The target is peptidylprolyl isomerase, from Bilateria (the sequence may be one domain of it): MGVNVEVLSPGDGQTYPKTGQTVVVHYTGTLANGKKFDSSRDRGVPFKFKIGKGEVIKGWDQGVAQMCVGERARLTCPPEVAYGPRGHPGVIPPNATLIFDVELLKVE
The starting binder is: QEEEEEELRESLALLLQRIAEFARLIRRAERRLARGGDDEDAREQLRIYVARLEIYLEALAAVRRAPSARERREVFREFAAFPV

Backbone model:
């Protein structure tokens, strides 16, 4: 039903984002078959969003909220918390599970 | 009311900024490919950036067609939900 969060590298264990705060991350997104569909690391610029506000898929609002600053985690987002049966043709297939390697850099 | 108008202005500015950013990223990937060789990373980046730009351009067109502030906000919410 929801996002699975697997810690890859621990963070500070103390600084967790609160709804409405701006979080700054690096991420790489892949389909279940390993094909990359997005990466802030490739762009060379961290990605920012206001957490808990629907600016990103539900899996991110739920998953990044469980991370602390400095943490790197794998977020596995089944379609119910990603792009559902619609997807985005040409980029995200219908009913796709998305896998993200996310590093929470800071909360602003 | 002024707060709502400011929020919409900021959302439009962000959308335009993303369009410019991804246009620049496409040119960067194209320059890498023009240097020759088998650069699978640059080809993959180009595919990703073109797909992203197309989505942002469609969002801009939808904002321009929207008859109300409410409908414009809905377009911006859909666009924001897609950035990742």
């Amino acid at each position: 039903m929801g996002v699975n969060v697997e810690v890859l590298s621990p963070g500070d264990g103390q600084t967790y984002p609160k709804t409405g705060q701006t979080v700054v991350v690096h991420y790489t997104g892949t389909l279940a078959n390993g094909k990359k569909f997005d990466s802030s690391r490739d762009r060379g610029v961290p990605f920012k969003f206001k957490i808990g506000k629907g600016e990103v898929i539900k899996g991110w609002d739920q998953g990044v909220a469980q991370m602390c600053v400095g943490e790197r985690a794998r977020l596995t987002c089944p379609p119910e918390v990603a792009y559902g049966p619609r997807g985005h043709p040409g980029v995200i297939p219908p009913n796709a599970t998305l896998i993200f390697d996310v590093e929470l850099l800071k909360v602003e | 009311q002024e707060e709502e108008e400011e929020e919409l202005r900021e959302s439009l500015a962000l959308l335009l900024q993303r369009i410019a950013e991804f246009a620049r990223l496409i040119r960067r990937a194209e320059r890498r490919l023009a240097r020759g060789g088998d650069d699978e990373d640059a080809r993959e980046q180009l595919r990703i950036y073109v797909a992203r730009l197309e989505i942002y351009l469609e969002a801009l067109a939808a904002v321009r067609r929207a008859p109300s502030a409410r409908e414009r906000r809905e377009v911006f919410r859909e666009f924001a939900a897609f950035p990742v």
The structures here are computed, and so is every effect on binding, which comes from a score of the modelled interface and not from an experiment.

Q: Round 1 makes three mutations to the start: R to Y at position 28 in helix 1, E to D at position 78 in helix 3, and F to I at position 82 in the C-terminal loop. Is this set likely to strengthen binding?

A: No, it probably weakens it, and by a wide margin, so the start remains the running best. In the start, F82 packs on the target's Y83 and H88, and its backbone hydrogen-bonds to Y83. R28 and E78 only graze the target, near D42 and R43 and near R86. The variant has no reliable modelled placement, so its new contacts can't be read. Isoleucine lacks the aromatic ring that phenylalanine offers Y83 and H88, which may be part of the loss.

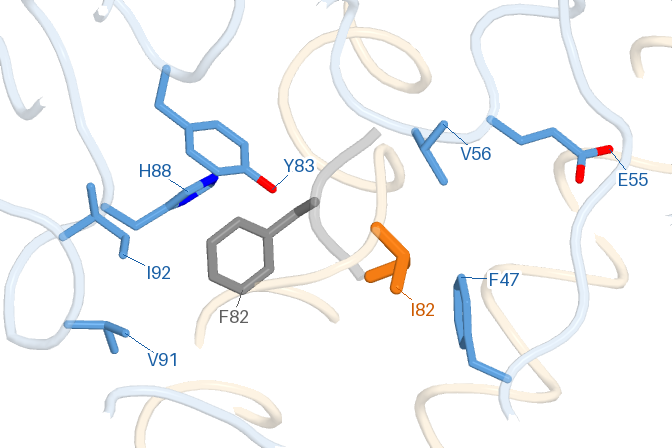
F82I in close-up, with the old side chain gray, the new one orange and the target's residues, including Y83 and H88, blue. The close-ups each come from a single predicted structure, whose polar contacts are dashed; the text counts only contacts that most of the models share.

Q: Round 2 returns to the start and changes Q to R at position 45 in helix 2, R to Q at position 77 in helix 3, and V to Y at position 84 in the end loop. Predict the outcome for complex formation with the target.

A: Complex formation is predicted to be disfavoured, and the start stays in place. R45 actually gains contacts: a salt bridge with the target's D42 and a hydrogen bond to that residue's backbone. Position 77 hardly changes, staying at the edge of G54. V84 leaves V56 and W60, and Y84 packs instead on D38, R43 and F47, while P83 loses its packing on F47. A bulky, partly polar tyrosine may suit the nonpolar site at V56 and W60 less well than valine.

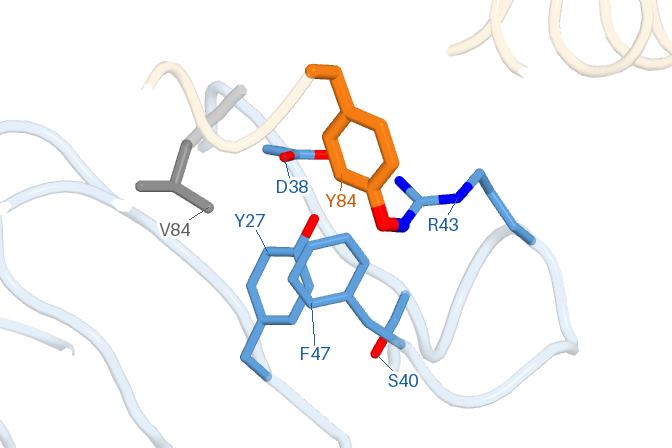
V84Y in close-up, the old binder laid onto the new pose, with the target's D38, R43 and F47 among the residues drawn.

Q: Round 3, again from the start, combines R to H at position 52 in helix 2, A to L at position 80 in helix 3, and F to A at position 82. Sort the set into one of three bins: stronger binder, weaker binder, or no change.

A: Weaker binder, by prediction; nothing is carried forward. Before the change, R52 forms a salt bridge with the target's D38, A80 packs on E55, and F82 covers Y83 and H88. Afterwards the model is too uncertain to show what replaces these contacts. Leucine is much larger than alanine, so crowding beside E55 is one possible cause, but the three mutations are not separated.

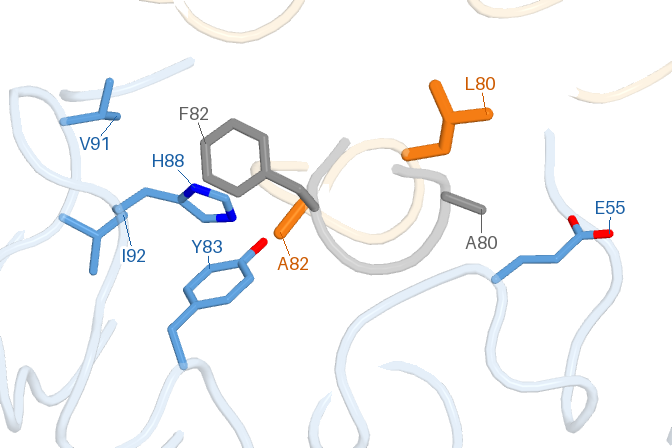
F82A and A80L in close-up, with the target's E55, Y83 and H88 among the residues drawn.

Q: Round 4 gives the start R to Y at position 47 and I to V at position 48, both in helix 2, plus P to R at position 83 in the end loop. Is the trio likely to strengthen binding?

A: No, it probably weakens it, and the start is kept. R47 has no lasting contact with the target to lose. I48 packs on the target's F37 and P83 on its F47, but where their replacements sit is not predicted with confidence. Arginine puts a charge where proline meets an aromatic ring, which may be unfavourable at position 83.

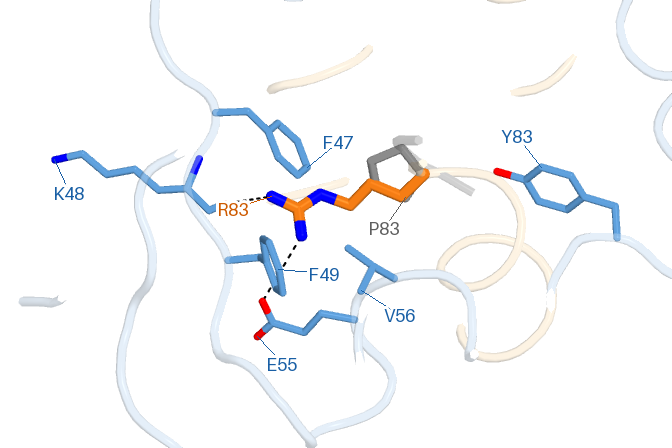
P83R in close-up, with the target's F47, V56 and Y83 among the residues drawn.

Q: Round 5 tries F to I at position 22 in helix 1, A to D at position 51 in helix 2, and F to L at position 82, all on the start. What is the predicted effect on complex formation?

A: Complex formation is predicted to be strongly disfavoured, and the running best does not change. F22 packs on the target's R43, A51 lies at the fringe of V91, and F82 packs on Y83 and H88. None of the new side chains can be placed dependably. Aspartate brings a negative charge close to nonpolar V91, a plausible contributor, though the round can't single it out.

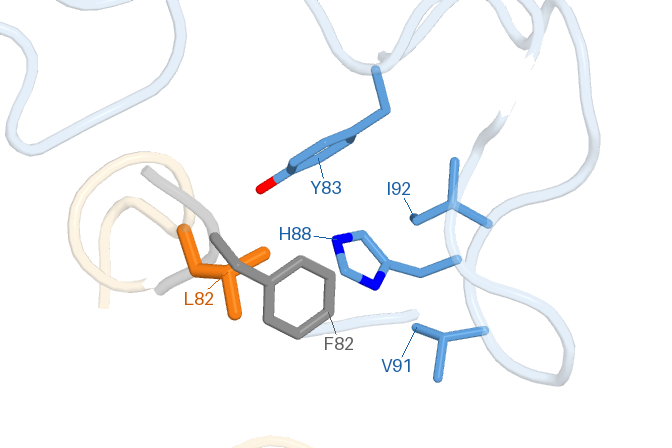
F82L in close-up, the variant laid onto the earlier design's pose, with the target's Y83, H88, V91 and I92 drawn.

Q: Round 6 changes the start with L to N at position 25 in helix 1, R to K at position 52, and F to K at position 82. Stronger binder, weaker binder, or no change?

A: Weaker binder, with a large predicted drop, so the start still stands. L25 packs on the target's R43, R52 pairs with D38, and F82 packs on Y83 and H88. The variant's interface is not modelled clearly enough to compare. R52K keeps the positive charge, while F82K trades an aromatic ring for a charged chain and may cost the packing there.

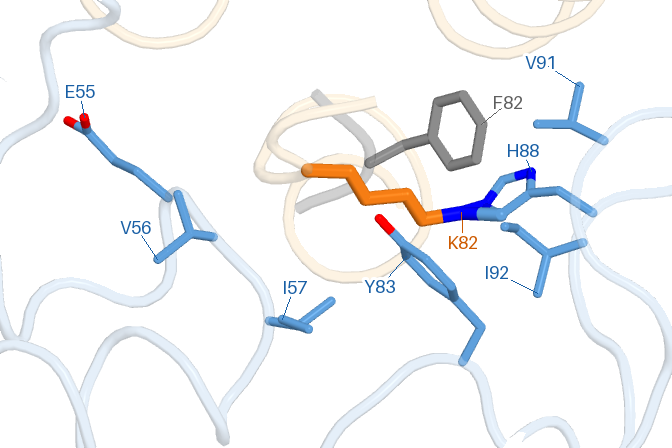
F82K in close-up, with the target's E55, Y83 and H88 among the residues drawn.

Q: Round 7 applies L to K at position 14 in helix 1, F to Y at position 79 in helix 3, and A to K at position 81 in the end loop to the start. Is this likely to strengthen binding?

A: Yes, likely, and all three mutations are carried into a new running best. F79 has no stable contact before, whereas Y79 packs on the target's H88. K14 just reaches E55. A81 gives up backbone hydrogen bonds to E55 and Y83, while K81 packs on V56. The new aromatic contact at H88 may help, but the gain belongs to the set as a whole.

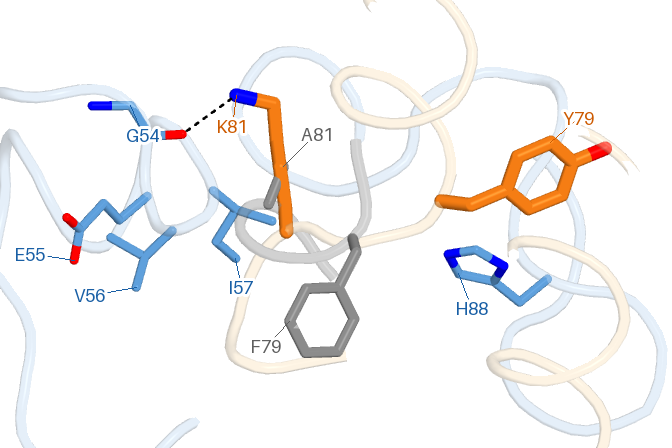
A81K and F79Y in close-up, with the target's E55, V56 and H88 among the residues drawn.

Q: Round 8 starts from that new running best and makes K to D at position 14, I to V at position 48, and Y to L at position 49 in helix 2. Predict the outcome for complex formation.

A: Complex formation is predicted to be disfavoured by a wide margin, and the mutations are dropped. D14 and L49 make no lasting contact, so Y49's packing on the target's R43 is gone. V48 only skims F37, where I48 packs on both K36 and F37. E78 gains a hydrogen bond to H88 and R52 packs on V91, apparently without making up the difference. Leucine has no aromatic ring to set against R43's charge, which may matter.

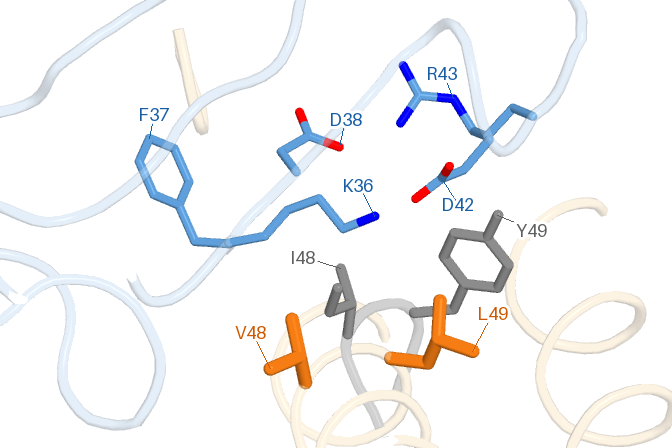
I48V and Y49L in close-up, with the target's K36, F37 and R43 among the residues drawn.

Q: Round 9 makes two mutations to the running best: R to V at position 52 and F to A at position 82. Which bin do they belong in: stronger, weaker, or no change?

A: Weaker binder, by a large predicted margin; the running best is untouched. R52 forms a salt bridge with the target's D38, though it also lies near the like-charged R43. F82 has no steady contact in this design. The variant's own contacts are left unresolved. Valine can neither pair with D38 by charge nor hydrogen-bond to it through its side chain, a likely weakness of this round.

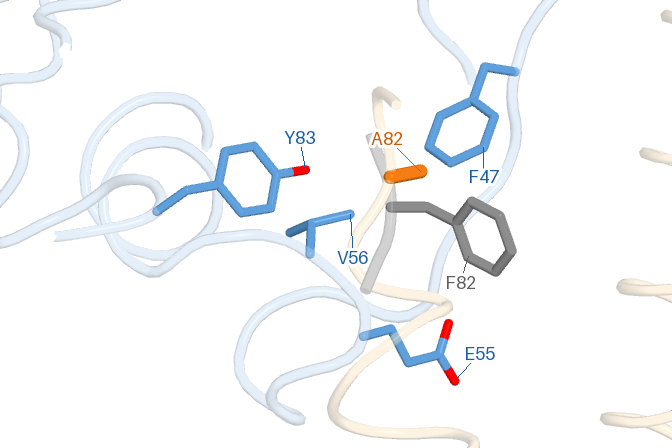
F82A in close-up, with the target's F47, E55, V56 and Y83 drawn.

Q: Round 10 puts R to K at position 18 and L to I at position 25, both in helix 1, together with I to L at position 55 in helix 2, on the running best. Is this set likely to strengthen binding?

A: No, it probably weakens it, and substantially, so none of the three is kept. R18 lightly touches the target's F47, L25 packs on R43, and I55 packs on H88 and V91. No trustworthy arrangement emerges for the replacements. All three swaps preserve charge or nonpolar character, so side-chain shape may be what matters, but the contacts don't explain so large a drop.

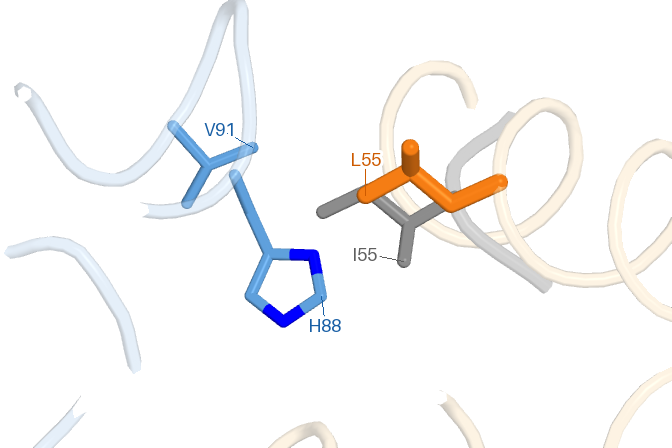
I55L in close-up, with the target's H88 and V91 drawn.

Q: Round 11 gives the running best E to D at position 21 in helix 1, Q to E at position 45, and I to L at position 48. How should complex formation respond?

A: It is predicted to be left essentially unaffected, and the running best stays as it is. D21 loses E21's salt bridge with the target's R43, and E45 sits near the like-charged D42. L48 still packs on F37 but no longer on K36. Elsewhere, R52 gains packing on V91, and F82's backbone hydrogen-bonds to Y83. These gains may offset the losses.

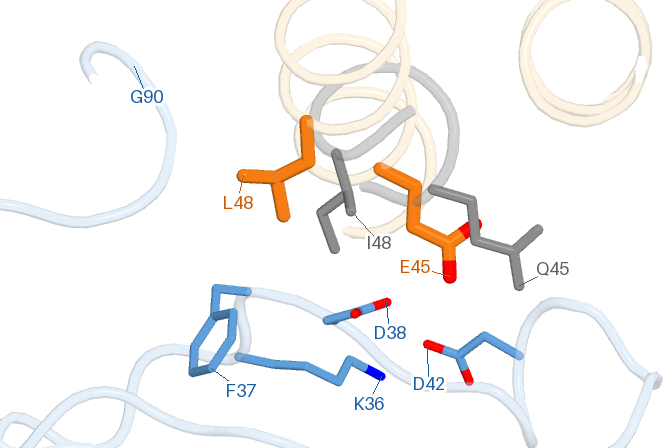
I48L and Q45E in close-up, with the target's K36, F37 and D42 among the residues drawn.

Q: Round 12 trims or reshapes three nonpolar side chains of the running best: L to M at position 25, I to V at position 48, and I to V at position 55. Stronger, weaker, or no change?

A: Weaker binder, with a large predicted loss, and none is retained. The originals pack on the target's R43 (L25), on K36 and F37 (I48), and on H88 and V91 (I55). The model gives no firm position for the new ones. Valine is smaller than isoleucine, so two contacts may be less well filled.

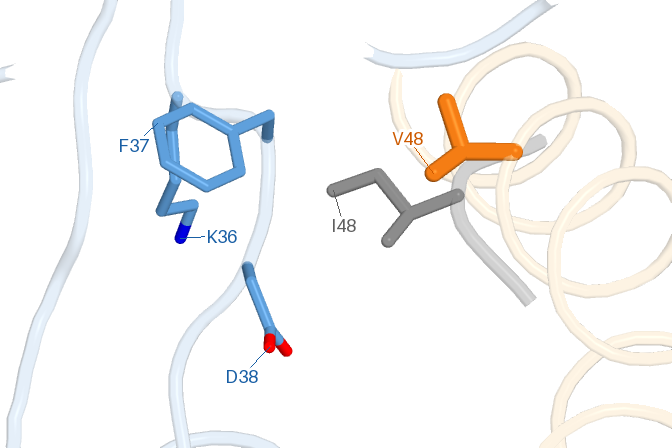
I48V in close-up, with the target's K36, F37 and D38 drawn.

Q: Round 13 pairs R to P at position 28 in helix 1 with F to Y at position 82 on the running best. Is the pair likely to strengthen binding?

A: No, it probably weakens it, and the running best holds. R28 hydrogen-bonds to the backbone of the target's D42, and P28 touches nothing steadily. Y82 does gain packing on H88, but Q45 loses D42 and I48 loses K36. Proline lacks arginine's hydrogen-bonding side chain and tends to disrupt helices, which may outweigh the gain at position 82.

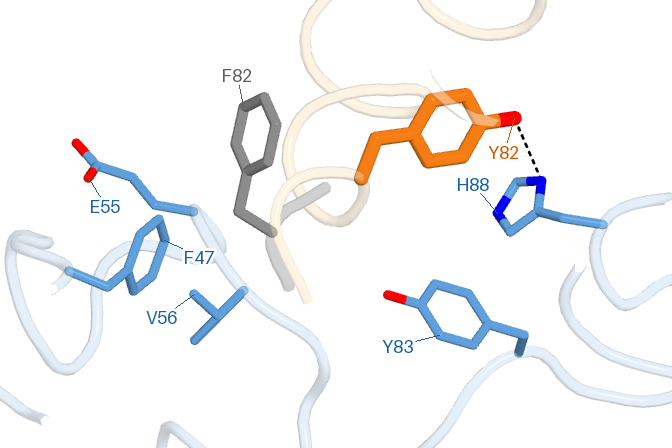
F82Y in close-up, with the target's F47, Y83 and H88 among the residues drawn.

Q: Round 14 combines L to A at position 25 with F to N at position 82, again on the running best. Predict the effect on complex formation.

A: Complex formation is predicted to be strongly disfavoured, so neither mutation is adopted. N82 packs on the target's F47 and forms a backbone-to-backbone hydrogen bond with I57, where F82 had no stable contact. A25, however, loses L25's packing on R43, and the contacts of Q45 with D42 and I48 with K36 disappear too. Alanine's small side chain may offer R43 too little surface.

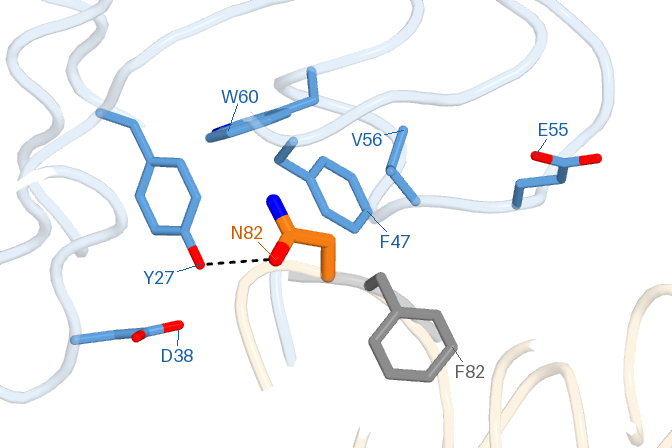
F82N in close-up, with the target's F47, E55 and W60 among the residues drawn.

Q: Round 15 makes Q to R at position 45 and R to H at position 52, both in helix 2, on the running best. Into which bin does the pair fall?

A: Stronger binder, by prediction, and both mutations join the running best. R45 keeps its packing on the target's D42 and adds a salt bridge and a hydrogen bond to that residue's backbone. H52 gives up the salt bridge with D38 but still packs on it, and R52's like charge near R43 is gone. R28 loses its hydrogen bond to D42's backbone. Opposite charges at R45 and D42 probably help, though each mutation also appeared earlier in a losing set.

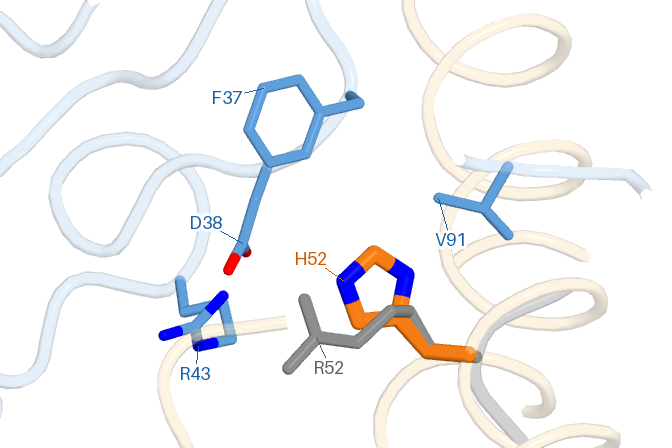
R52H in close-up, with the target's F37, D38, R43 and V91 drawn.

Q: Round 16 gives the updated running best L to S at position 25, E to W at position 78, and K to Y at position 81. Is this likely to strengthen binding?

A: No, probably neutral, so the running best is kept. S25 still packs on the target's R43. W78 packs on R86, G87 and H88, where E78 only brushes R86. Y81 moves from V56 and I57 to G54 and Y83, keeping the backbone hydrogen bond to Y83. New salt bridges form from the binder's E10 to the target's K50 and from the binder's R18 to the target's D38. Why so many added contacts yield no predicted gain is not clear from the contacts themselves.

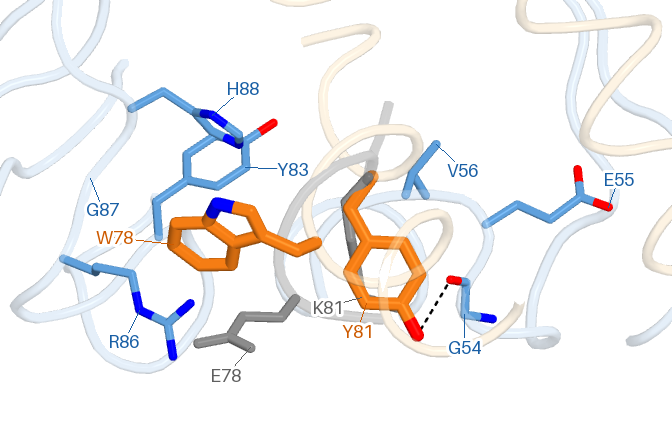
K81Y and E78W in close-up, with the target's G54, Y83, R86 and H88 among the residues drawn.

Q: Round 17 changes the running best with R to E at position 45 and I to T at position 55. What happens to complex formation?

A: It is predicted to be strongly disfavoured, and both mutations are discarded. E45 loses every contact R45 has with the target's D42. T55 keeps H88 but not V91, and packing by I48 on K36 and Y49 on R43 is lost. R18 gains a salt bridge with D38, which evidently does not compensate. Glutamate shares D42's negative charge, so repulsion is a reasonable inference, with the loss at position 55 possibly adding to it.

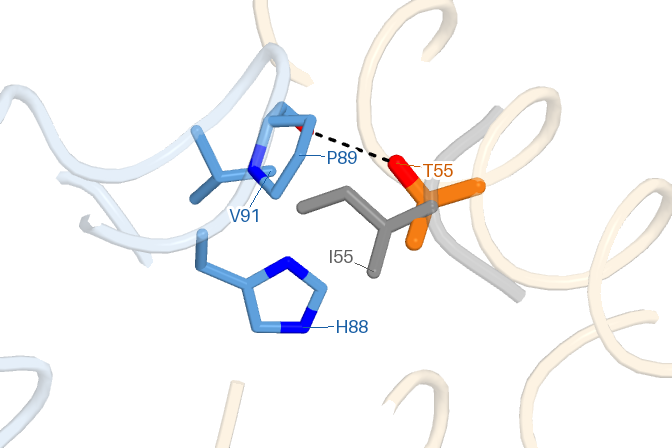
I55T in close-up, with the target's H88, P89 and V91 drawn.

Q: Round 18 puts F to Y at position 22 in helix 1, F to L at position 76 in helix 3, and F to A at position 82 on the running best. Stronger binder, weaker binder, or no change?

A: Stronger binder, by prediction, and all three are carried forward. Y22 replaces F22's packing on the target's R43 with a hydrogen bond. Position 76 has no steady contact before or after. A82 packs on F47, and its backbone hydrogen-bonds with the backbones of E55 and I57. P83 gains I57, and V84 gains F37 and H88, while K81 loses V56. Tyrosine's hydroxyl makes the new bond to R43 possible, but the share of each mutation is unknown, and F82A also appeared in two losing sets.

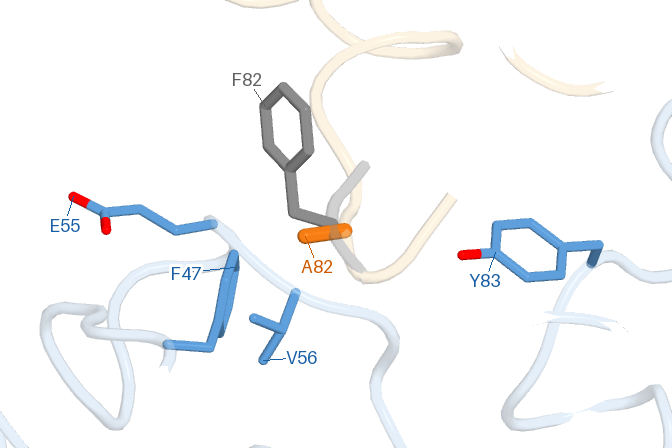
F82A in close-up, with the target's F47, E55, V56 and Y83 drawn.

The result of round 18 is the best design overall, predicted to bind far better than the start: QEEEEEELRESLAKLLQRIAEYARLIRRAERRLARGGDDEDARERLRIYVAHLEIYLEALAAVRRAPSARERREVLREYAKAPV

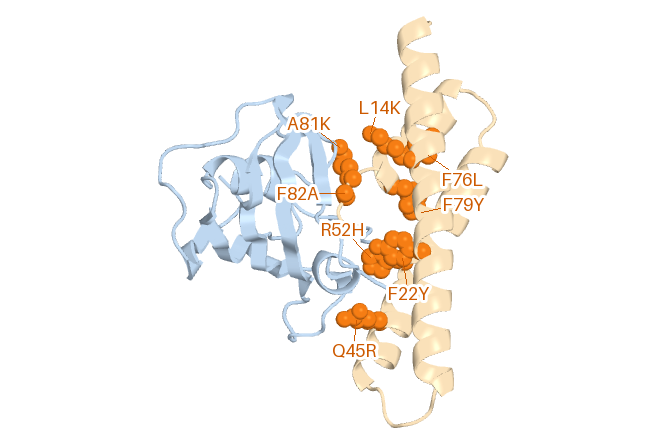
The whole final complex, with the target pale blue, the binder pale orange and the side chains that differ from the start shown as orange spheres.

Q: What does this target want from a binder?

A: The predictions favor a charged and aromatic patch on helices 1 and 2, joined to a compact, mostly nonpolar end loop. Around the target's D42 and R43, position 45 favors a positive side chain: R45 pairs with D42 in the final design, while glutamate there is neutral in one set and part of a steep loss in another. Positions 22 and 49 favor tyrosine facing R43. Leucine at position 25 is the safest choice, although serine is tolerated in one set.

Position 52 needs something that can meet D38. Histidine serves in the final design, but only alongside the right partners, and valine is best avoided. E44, never varied, forms a salt bridge with K36.

Isoleucine suits position 48, against K36 and F37, and position 55, against H88 and V91. Valine at 48 appears only in losing sets, though leucine there is neutral in one. At 55, leucine, valine and threonine all fall in strongly losing sets.

In helix 3, Y79 packs on H88 and E78 pairs with R86. In the end loop, P83 and V84 fill a largely nonpolar region that includes I57, W60, F100 and I92, and the sets that put arginine at 83 or tyrosine at 84 both lose. K81 hydrogen-bonds to the backbone of G54. Position 82 depends on its surroundings: alanine loses twice and then wins, so its backbone bonds to E55 and I57 may matter more than a large side chain.

Most mutations were tested together, so these are leanings, not isolated effects. What to avoid, on these predictions, is negative charge beside D42, loss of the aromatic ring at 49, and reshaping of the isoleucine at 55.